Scientist: The target is HNS binding protein, possibly just one domain of it. Its site is mostly helical, and the starting design is a 93-residue minibinder.

Target sequence: MAITKRCIISFDMKFVASSKDVEGYTKRMLDLSRKITNGEKVSGIELELARVAATEGIEASIELSMKSAIVGRLKDELREPQVSCSNFRVGFKR

Starting binder: SRSNEAFDYLQARLSPEETILLYYLIYLHRKRLEDAVGDPDAEIEVVDARLDYREEGPYVAIRVRREIRYRTRSGRVGRRRGSERLPRLRLKN

Predicted structure:
């Protein structure tokens, strides 16, 4: 008899970005935005990071970048033949 | 593209975040022109930039020149030029 179980996992993470980290990210968004404006091709996530940085600010763009990285890493670490994961949700508290 | 004194003036005075926004506005304008014409051969040049002091704070007023190249049915290259104002950029003090 096969057994199927659904598991829900939730946890909090603390992320700290130094002033230097923020400055470095801002420089990357400057360069990325310049490339996009000059017609260079970029990935969909890169375009979205630049758009959010322009319209919502650098902090919001960092949050999006971190969400993307967290979800990607979790997918990689949880990959198993008999396991499927869906509905990854990441929210940021103020 | 040609020398752009107005653009160089702006870059020397804009914060990183303001510069990112300026780039994005120019990108959106380029995309709008490309979508309207169906030919991605549009050039955009900043041709005028001024400080504009308002009650709520200082702004940068920007005018761009645009040129759209297209092909006629006879194969000739047509050019359409224009200028327009972008949304004002509010300076951060």

Colleague: All the structures and outcomes here are computed predictions, with no experiment behind them. Substitutions are always in the binder, and each variant is compared with the reference, the best design so far.

Scientist: Binder L21, in the second helix, rests on target A54, and binder Y24 lies against target R51, A54 and T55. Does L21I/Y24Q make it a weaker binder?

Colleague: Yes, it is predicted to be weaker. The variant has no reliable placement on the target, so its contacts are unknown. Losing the aromatic ring may cost packing, but this pair cannot separate the two substitutions.

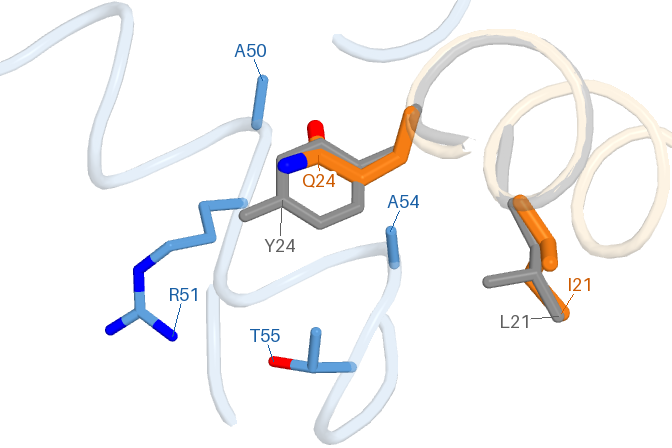
L21I/Y24Q near target A50, R51, A54 and T55, with old side chains gray, new ones orange and target residues blue. Throughout, dashed lines are the polar contacts of just the one model drawn; some don't hold up in repeat predictions, and the text doesn't count them.

Scientist: Binder Y23 meets target S33, R34 and T37, with a backbone hydrogen bond to T37, while binder Y27 meets target I36 and L47. Is Y23F/Y27F worth synthesizing for tighter binding?

Colleague: No, it is expected to bind worse, and its position is uncertain. Phenylalanine keeps each ring but lacks the hydroxyl, which suggests that at least one of those hydroxyls is useful.

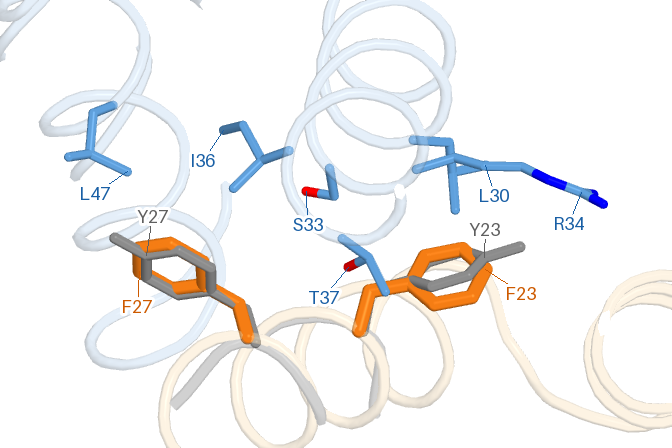
Y23F/Y27F beside target L30, S33, R34, I36, T37 and L47.

Scientist: Binder P16 touches target T26, and binder I20 nestles among target M29, L30, A53 and A54. Is P16M/I20Y deleterious to binding?

Colleague: Yes, severely so in the prediction, with no dependable bound arrangement. Tyrosine may be too large for that nonpolar patch, though replacing proline could also alter the local backbone.

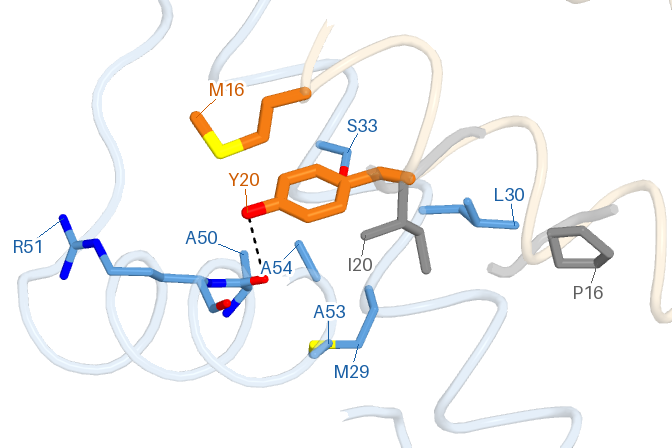
P16M/I20Y with target residues including M29, L30, A53 and A54.

Scientist: Would Y24E alone, replacing the ring that covers target R51, A54 and T55, hurt the binder's grip?

Colleague: Yes, the modelled grip weakens, and the binder cannot be placed with confidence. Glutamate could in principle pair with target R51, but any such attraction apparently fails to replace the ring's broad packing surface.

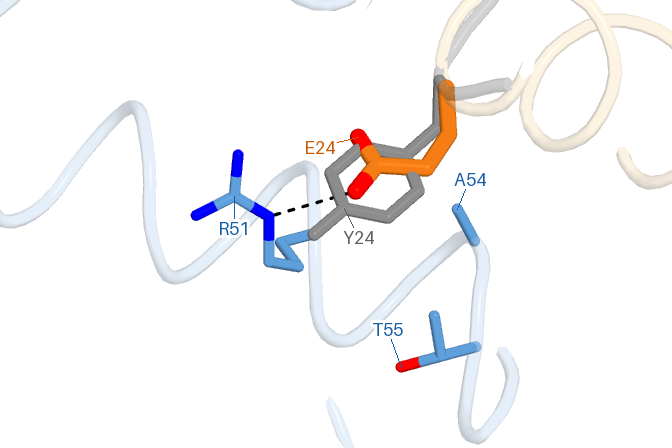
Y24E beside target R51, A54 and T55.

Scientist: Binder E17 leans on target I58, and binder I20 occupies the patch around target M29 and A54. I'm curious whether E17Y/I20E holds the target more firmly than the reference does.

Colleague: No, far less firmly by prediction. No trustworthy complex emerges. Burying a charge among nonpolar side chains is a plausible cause, because it must shed water, though the new tyrosine may contribute.

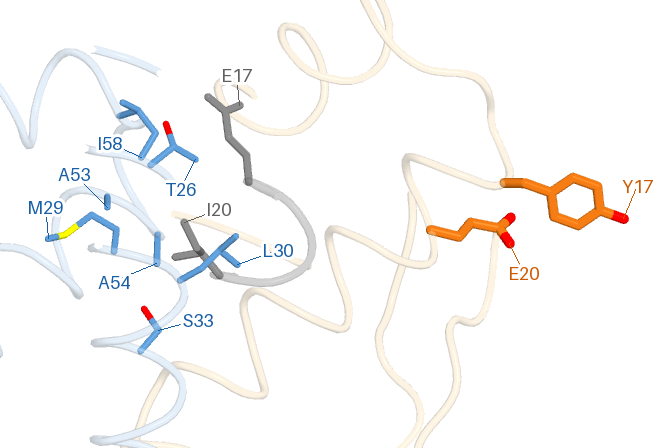
E17Y/I20E laid onto the earlier design's pose, near target M29, L30, A53, A54 and I58.

Scientist: Binder I26 sits against target T37. Does I26S weaken binding?

Colleague: No, predicted binding is much stronger, and this becomes the reference. The serine hydrogen-bonds to target T37, and binder Y27 gains packing and a backbone hydrogen bond there too, while binder E17 loses contact with target I58. A polar partner probably suits the threonine's hydroxyl better than isoleucine does.

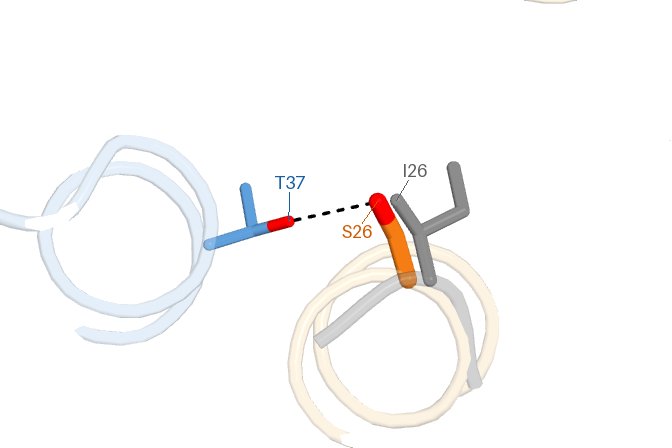
I26S beside target T37.

Scientist: Binder N4, in the first helix, only grazes target R34, and binder S26 has that hydrogen bond to target T37. Is N4E/S26H worth making?

Colleague: Likely yes: it is predicted to bind better, and both substitutions carry forward. Binder E4 forms a salt bridge with target R34, binder H26 keeps the bond to target T37, and binder F7 now packs against that threonine. The added charge pair may explain the gain, but neither substitution is isolated here.

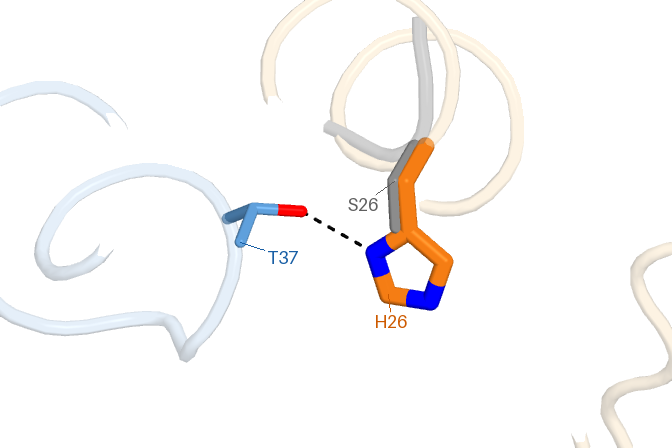
S26H beside target T37.

Scientist: Binder D8 also forms a salt bridge with target R34, and binder Y23 spans target S33, R34 and T37. Is D8E/Y23Q deleterious?

Colleague: Yes, the computed loss is large, and the bound geometry is unresolved. D8E preserves the charge, so the missing ring seems the likelier cause, although a longer acid might also fit poorly.

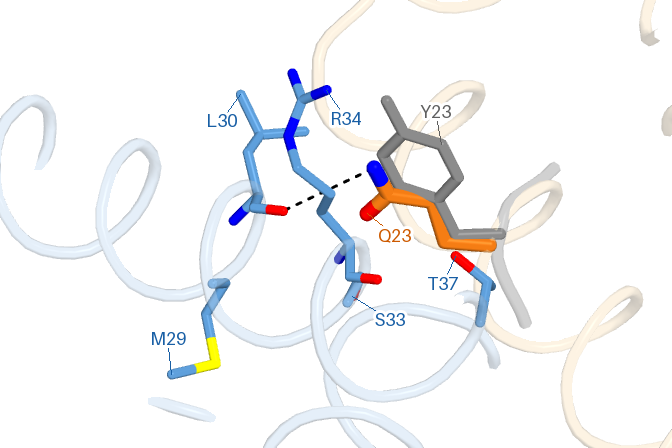
Y23Q with target M29, L30, S33, R34 and T37.

Scientist: Would D8T, replacing the aspartate paired with target R34, loosen the grip?

Colleague: Yes, it is expected to. The threonine makes no lasting target contact, and binder F7 comes off target T37. A neutral side chain cannot keep the salt bridge, which probably accounts for the decline.

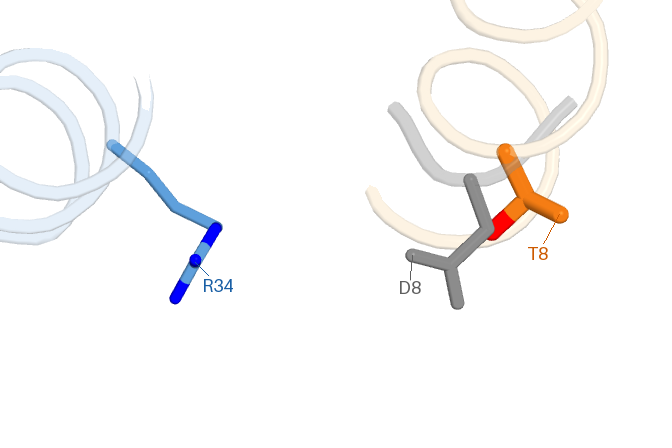
D8T near target R34.

Scientist: Binder Y24 still lies across target R51, A54 and T55. Does Y24Q by itself leave the target more firmly bound?

Colleague: No, much less firmly in the prediction, with no clear docking position. As with glutamate, a flexible polar side chain seems a poor replacement for the flat ring.

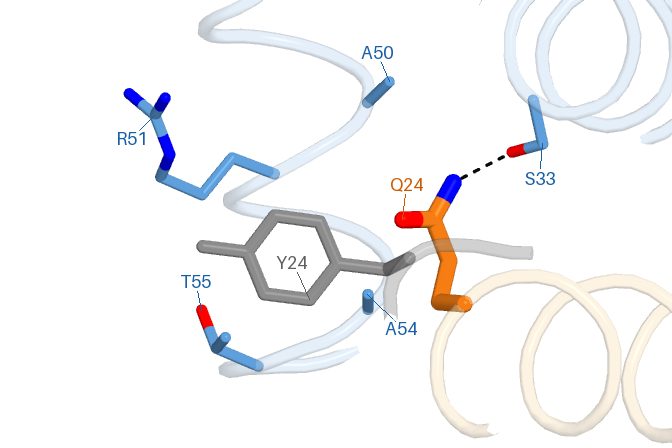
Y24Q with target S33, A50, R51, A54 and T55.

Scientist: Binder L21 contacts target A54, and binder Y23 covers target S33, R34 and T37. Does L21F/Y23Q give a weaker binder?

Colleague: Yes, far weaker as modelled. Binder F21 hardly reaches target A54, and binder Q23 keeps target S33 and R34 but loses T37. Binder H26 and Y27 also lose their hydrogen bonds to that threonine. Tyrosine 23 may brace this part of the binder, although L21F could share the blame.

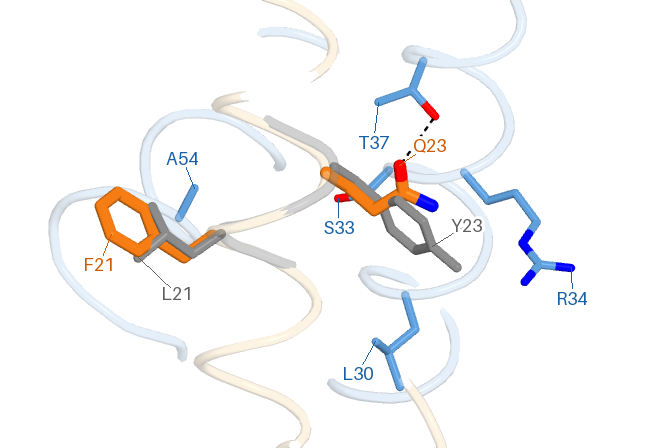
L21F/Y23Q with target L30, S33, R34, T37 and A54.

Scientist: In the reference, binder E17 has no stable target contact, and binder L21 rests on target A54. Is E17Q/L21R worth synthesizing if I want tighter binding?

Colleague: Yes, probably. Predicted binding improves, making this the new reference. Binder Q17 hydrogen-bonds to the backbone of target A53 and I58, binder R21 just brushes target A54, and binder E4 adds a backbone hydrogen bond with target R34. Glutamine can donate hydrogen bonds to backbone carbonyls, as charged glutamate cannot. That may be the reason, but the gain belongs to the pair.

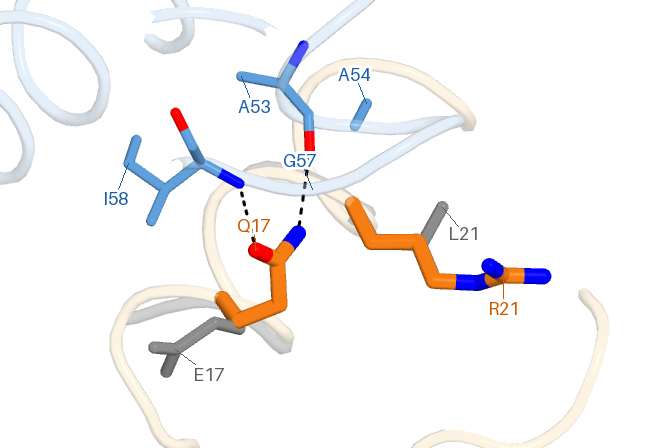
E17Q/L21R beside target A53, A54, G57 and I58.

Scientist: Is Y23E deleterious, given that the tyrosine lies along target S33, R34 and T37?

Colleague: Yes, it is predicted to be strongly deleterious. The glutamate still touches target S33 and R34, forms a salt bridge with that arginine and hydrogen-bonds to target T37, where binder H26 adds packing. However, binder E4 loses its links to target R34 and N38. The acids may compete for one arginine, and the new bonds apparently cannot make up for the ring.

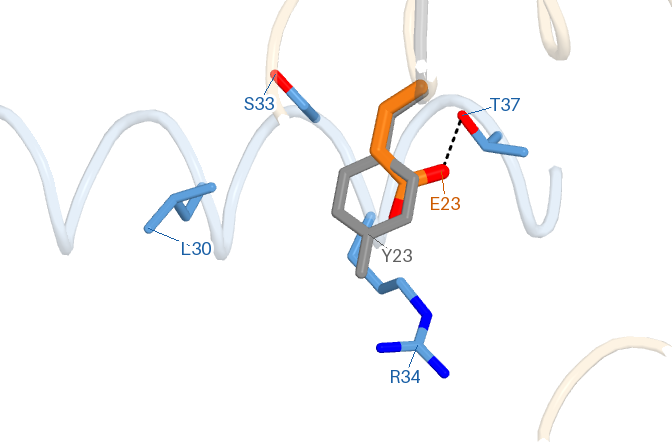
Y23E with target L30, S33, R34 and T37.

Scientist: Would Y24F hurt the grip, removing only the hydroxyl from the ring on target R51, A54 and T55?

Colleague: No, computed binding holds about steady, and the reference keeps its tyrosine. Phenylalanine retains target R51 and A54 but loses T55, while binder Y23 gains a hydrogen bond to target R34. Taken with the glutamine and glutamate variants, this suggests that the ring matters more than the hydroxyl here.

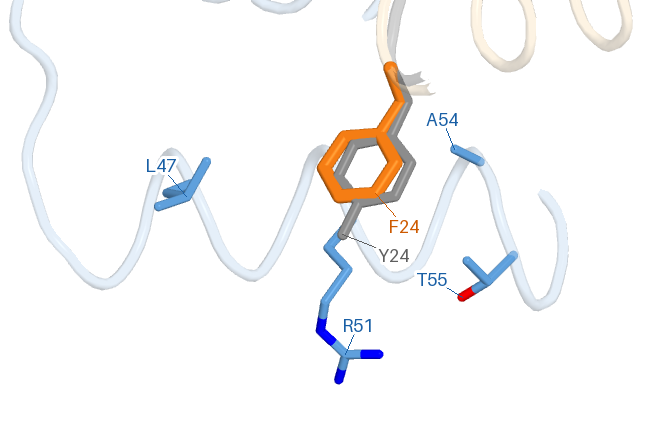
Y24F with target L47, R51, A54 and T55.

Scientist: Binder E4 bonds to target R34 and N38, and binder Y24 covers target R51, A54 and T55. I wonder whether E4S/Y24Q binds more firmly than the reference.

Colleague: No, the prediction is far less firm binding, without a credible pose. Y24Q is already very costly alone in an earlier reference, so this says little about serine at position 4.

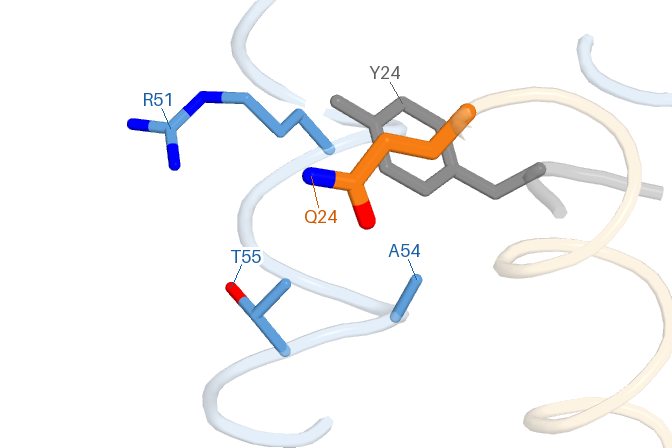
Y24Q beside target R51, A54 and T55.

Scientist: Does E4W alone weaken binding? The glutamate has a salt bridge and a backbone hydrogen bond with target R34, plus a hydrogen bond to target N38.

Colleague: Yes, predicted binding is much weaker. Tryptophan keeps the backbone bond and lies against both residues, and binder Q11 gains a hydrogen bond to target R34. But the salt bridge is gone, as are the hydrogen bonds from binder positions 4 and 30 to target N38. Added bulk seems unable to replace those polar interactions.

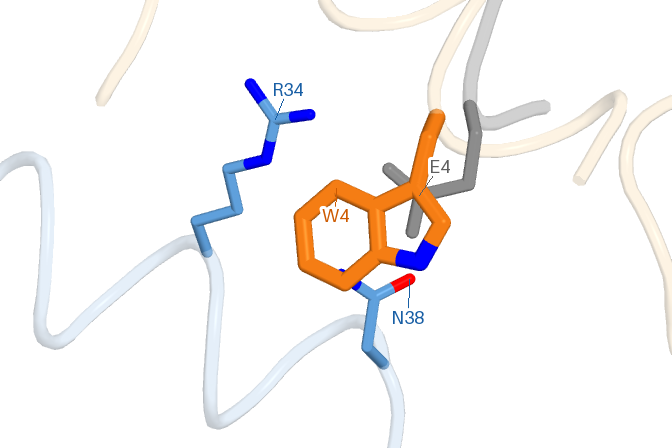
E4W beside target R34 and N38.

Scientist: Binder I20 fills the space between target M29, L30, A53 and A54. Is I20G worth making?

Colleague: No, it is expected to bind far worse, and where it would sit is unclear. Glycine probably leaves the nonpolar patch uncovered, and its flexibility may also destabilize the binder's helix.

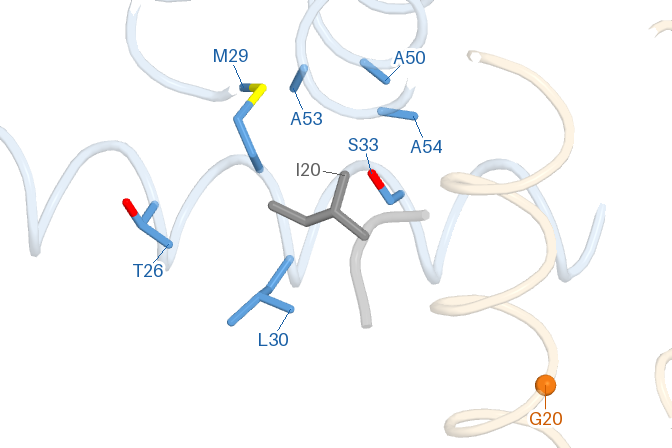
I20G laid onto the earlier design's pose, near target M29, L30, A53 and A54.

Scientist: Binder H26 hydrogen-bonds to target T37. Is H26V deleterious?

Colleague: Yes, modelled binding declines. Valine scarcely contacts target T37, and binder Y27 loses its backbone hydrogen bond there. Binder F7 leaves target R34, although binder Q11 gains a hydrogen bond to it. Like isoleucine, valine has no side-chain hydrogen bond to offer, which probably explains the result.

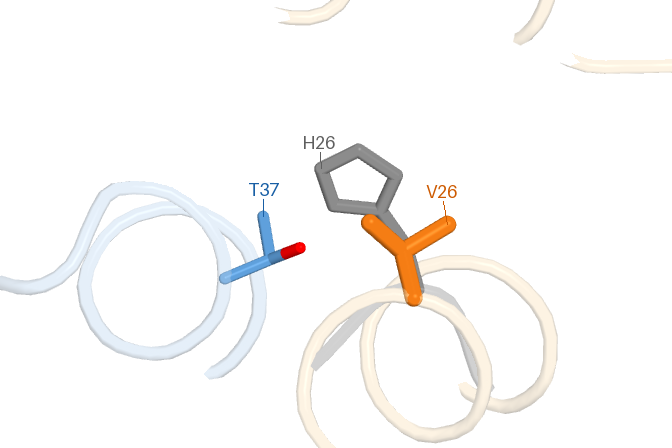
H26V beside target T37.

Scientist: Which design is best overall?

Colleague: The reference carrying N4E/E17Q/L21R/I26H relative to the start. It is predicted to bind far better than the starting design, and its interface is modelled with confidence.

Final binder: SRSEEAFDYLQARLSPQETIRLYYLHYLHRKRLEDAVGDPDAEIEVVDARLDYREEGPYVAIRVRREIRYRTRSGRVGRRRGSERLPRLRLKN

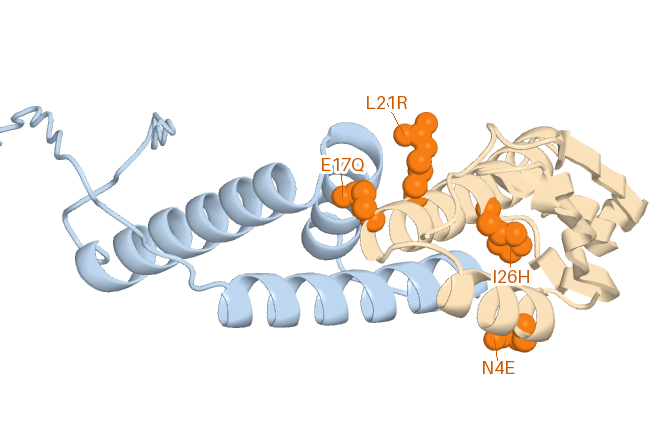
The whole final complex, with the target pale blue, the binder pale orange and side chains that differ from the start as orange spheres.

Scientist: So what does this target want from a binder?

Colleague: The predictions favor a packed core on the binder's second helix, bordered by polar contacts. In that core they favor isoleucine at binder position 20 against target M29, L30, A53 and A54, tyrosine at 23 across target S33, R34 and T37, and an aromatic ring at 24 over target R51 and A54. Binder Y27 extends the packing to target I36, T37 and L47, though it is never changed alone.

Around the core, they favor a hydrogen-bonding side chain, serine or histidine, at binder position 26 facing target T37, and acids at binder positions 4 and 8 facing target R34. Binder Q17, which reaches the target's backbone, is favored together with binder R21.

They disfavor stripping the side chain from binder position 20, trading the rings at 23 or 24 for flexible polar groups, putting a branched nonpolar residue at 26, or giving up either acid. Bulk or charge at 20 also looks unfavorable, although that evidence comes only from paired substitutions.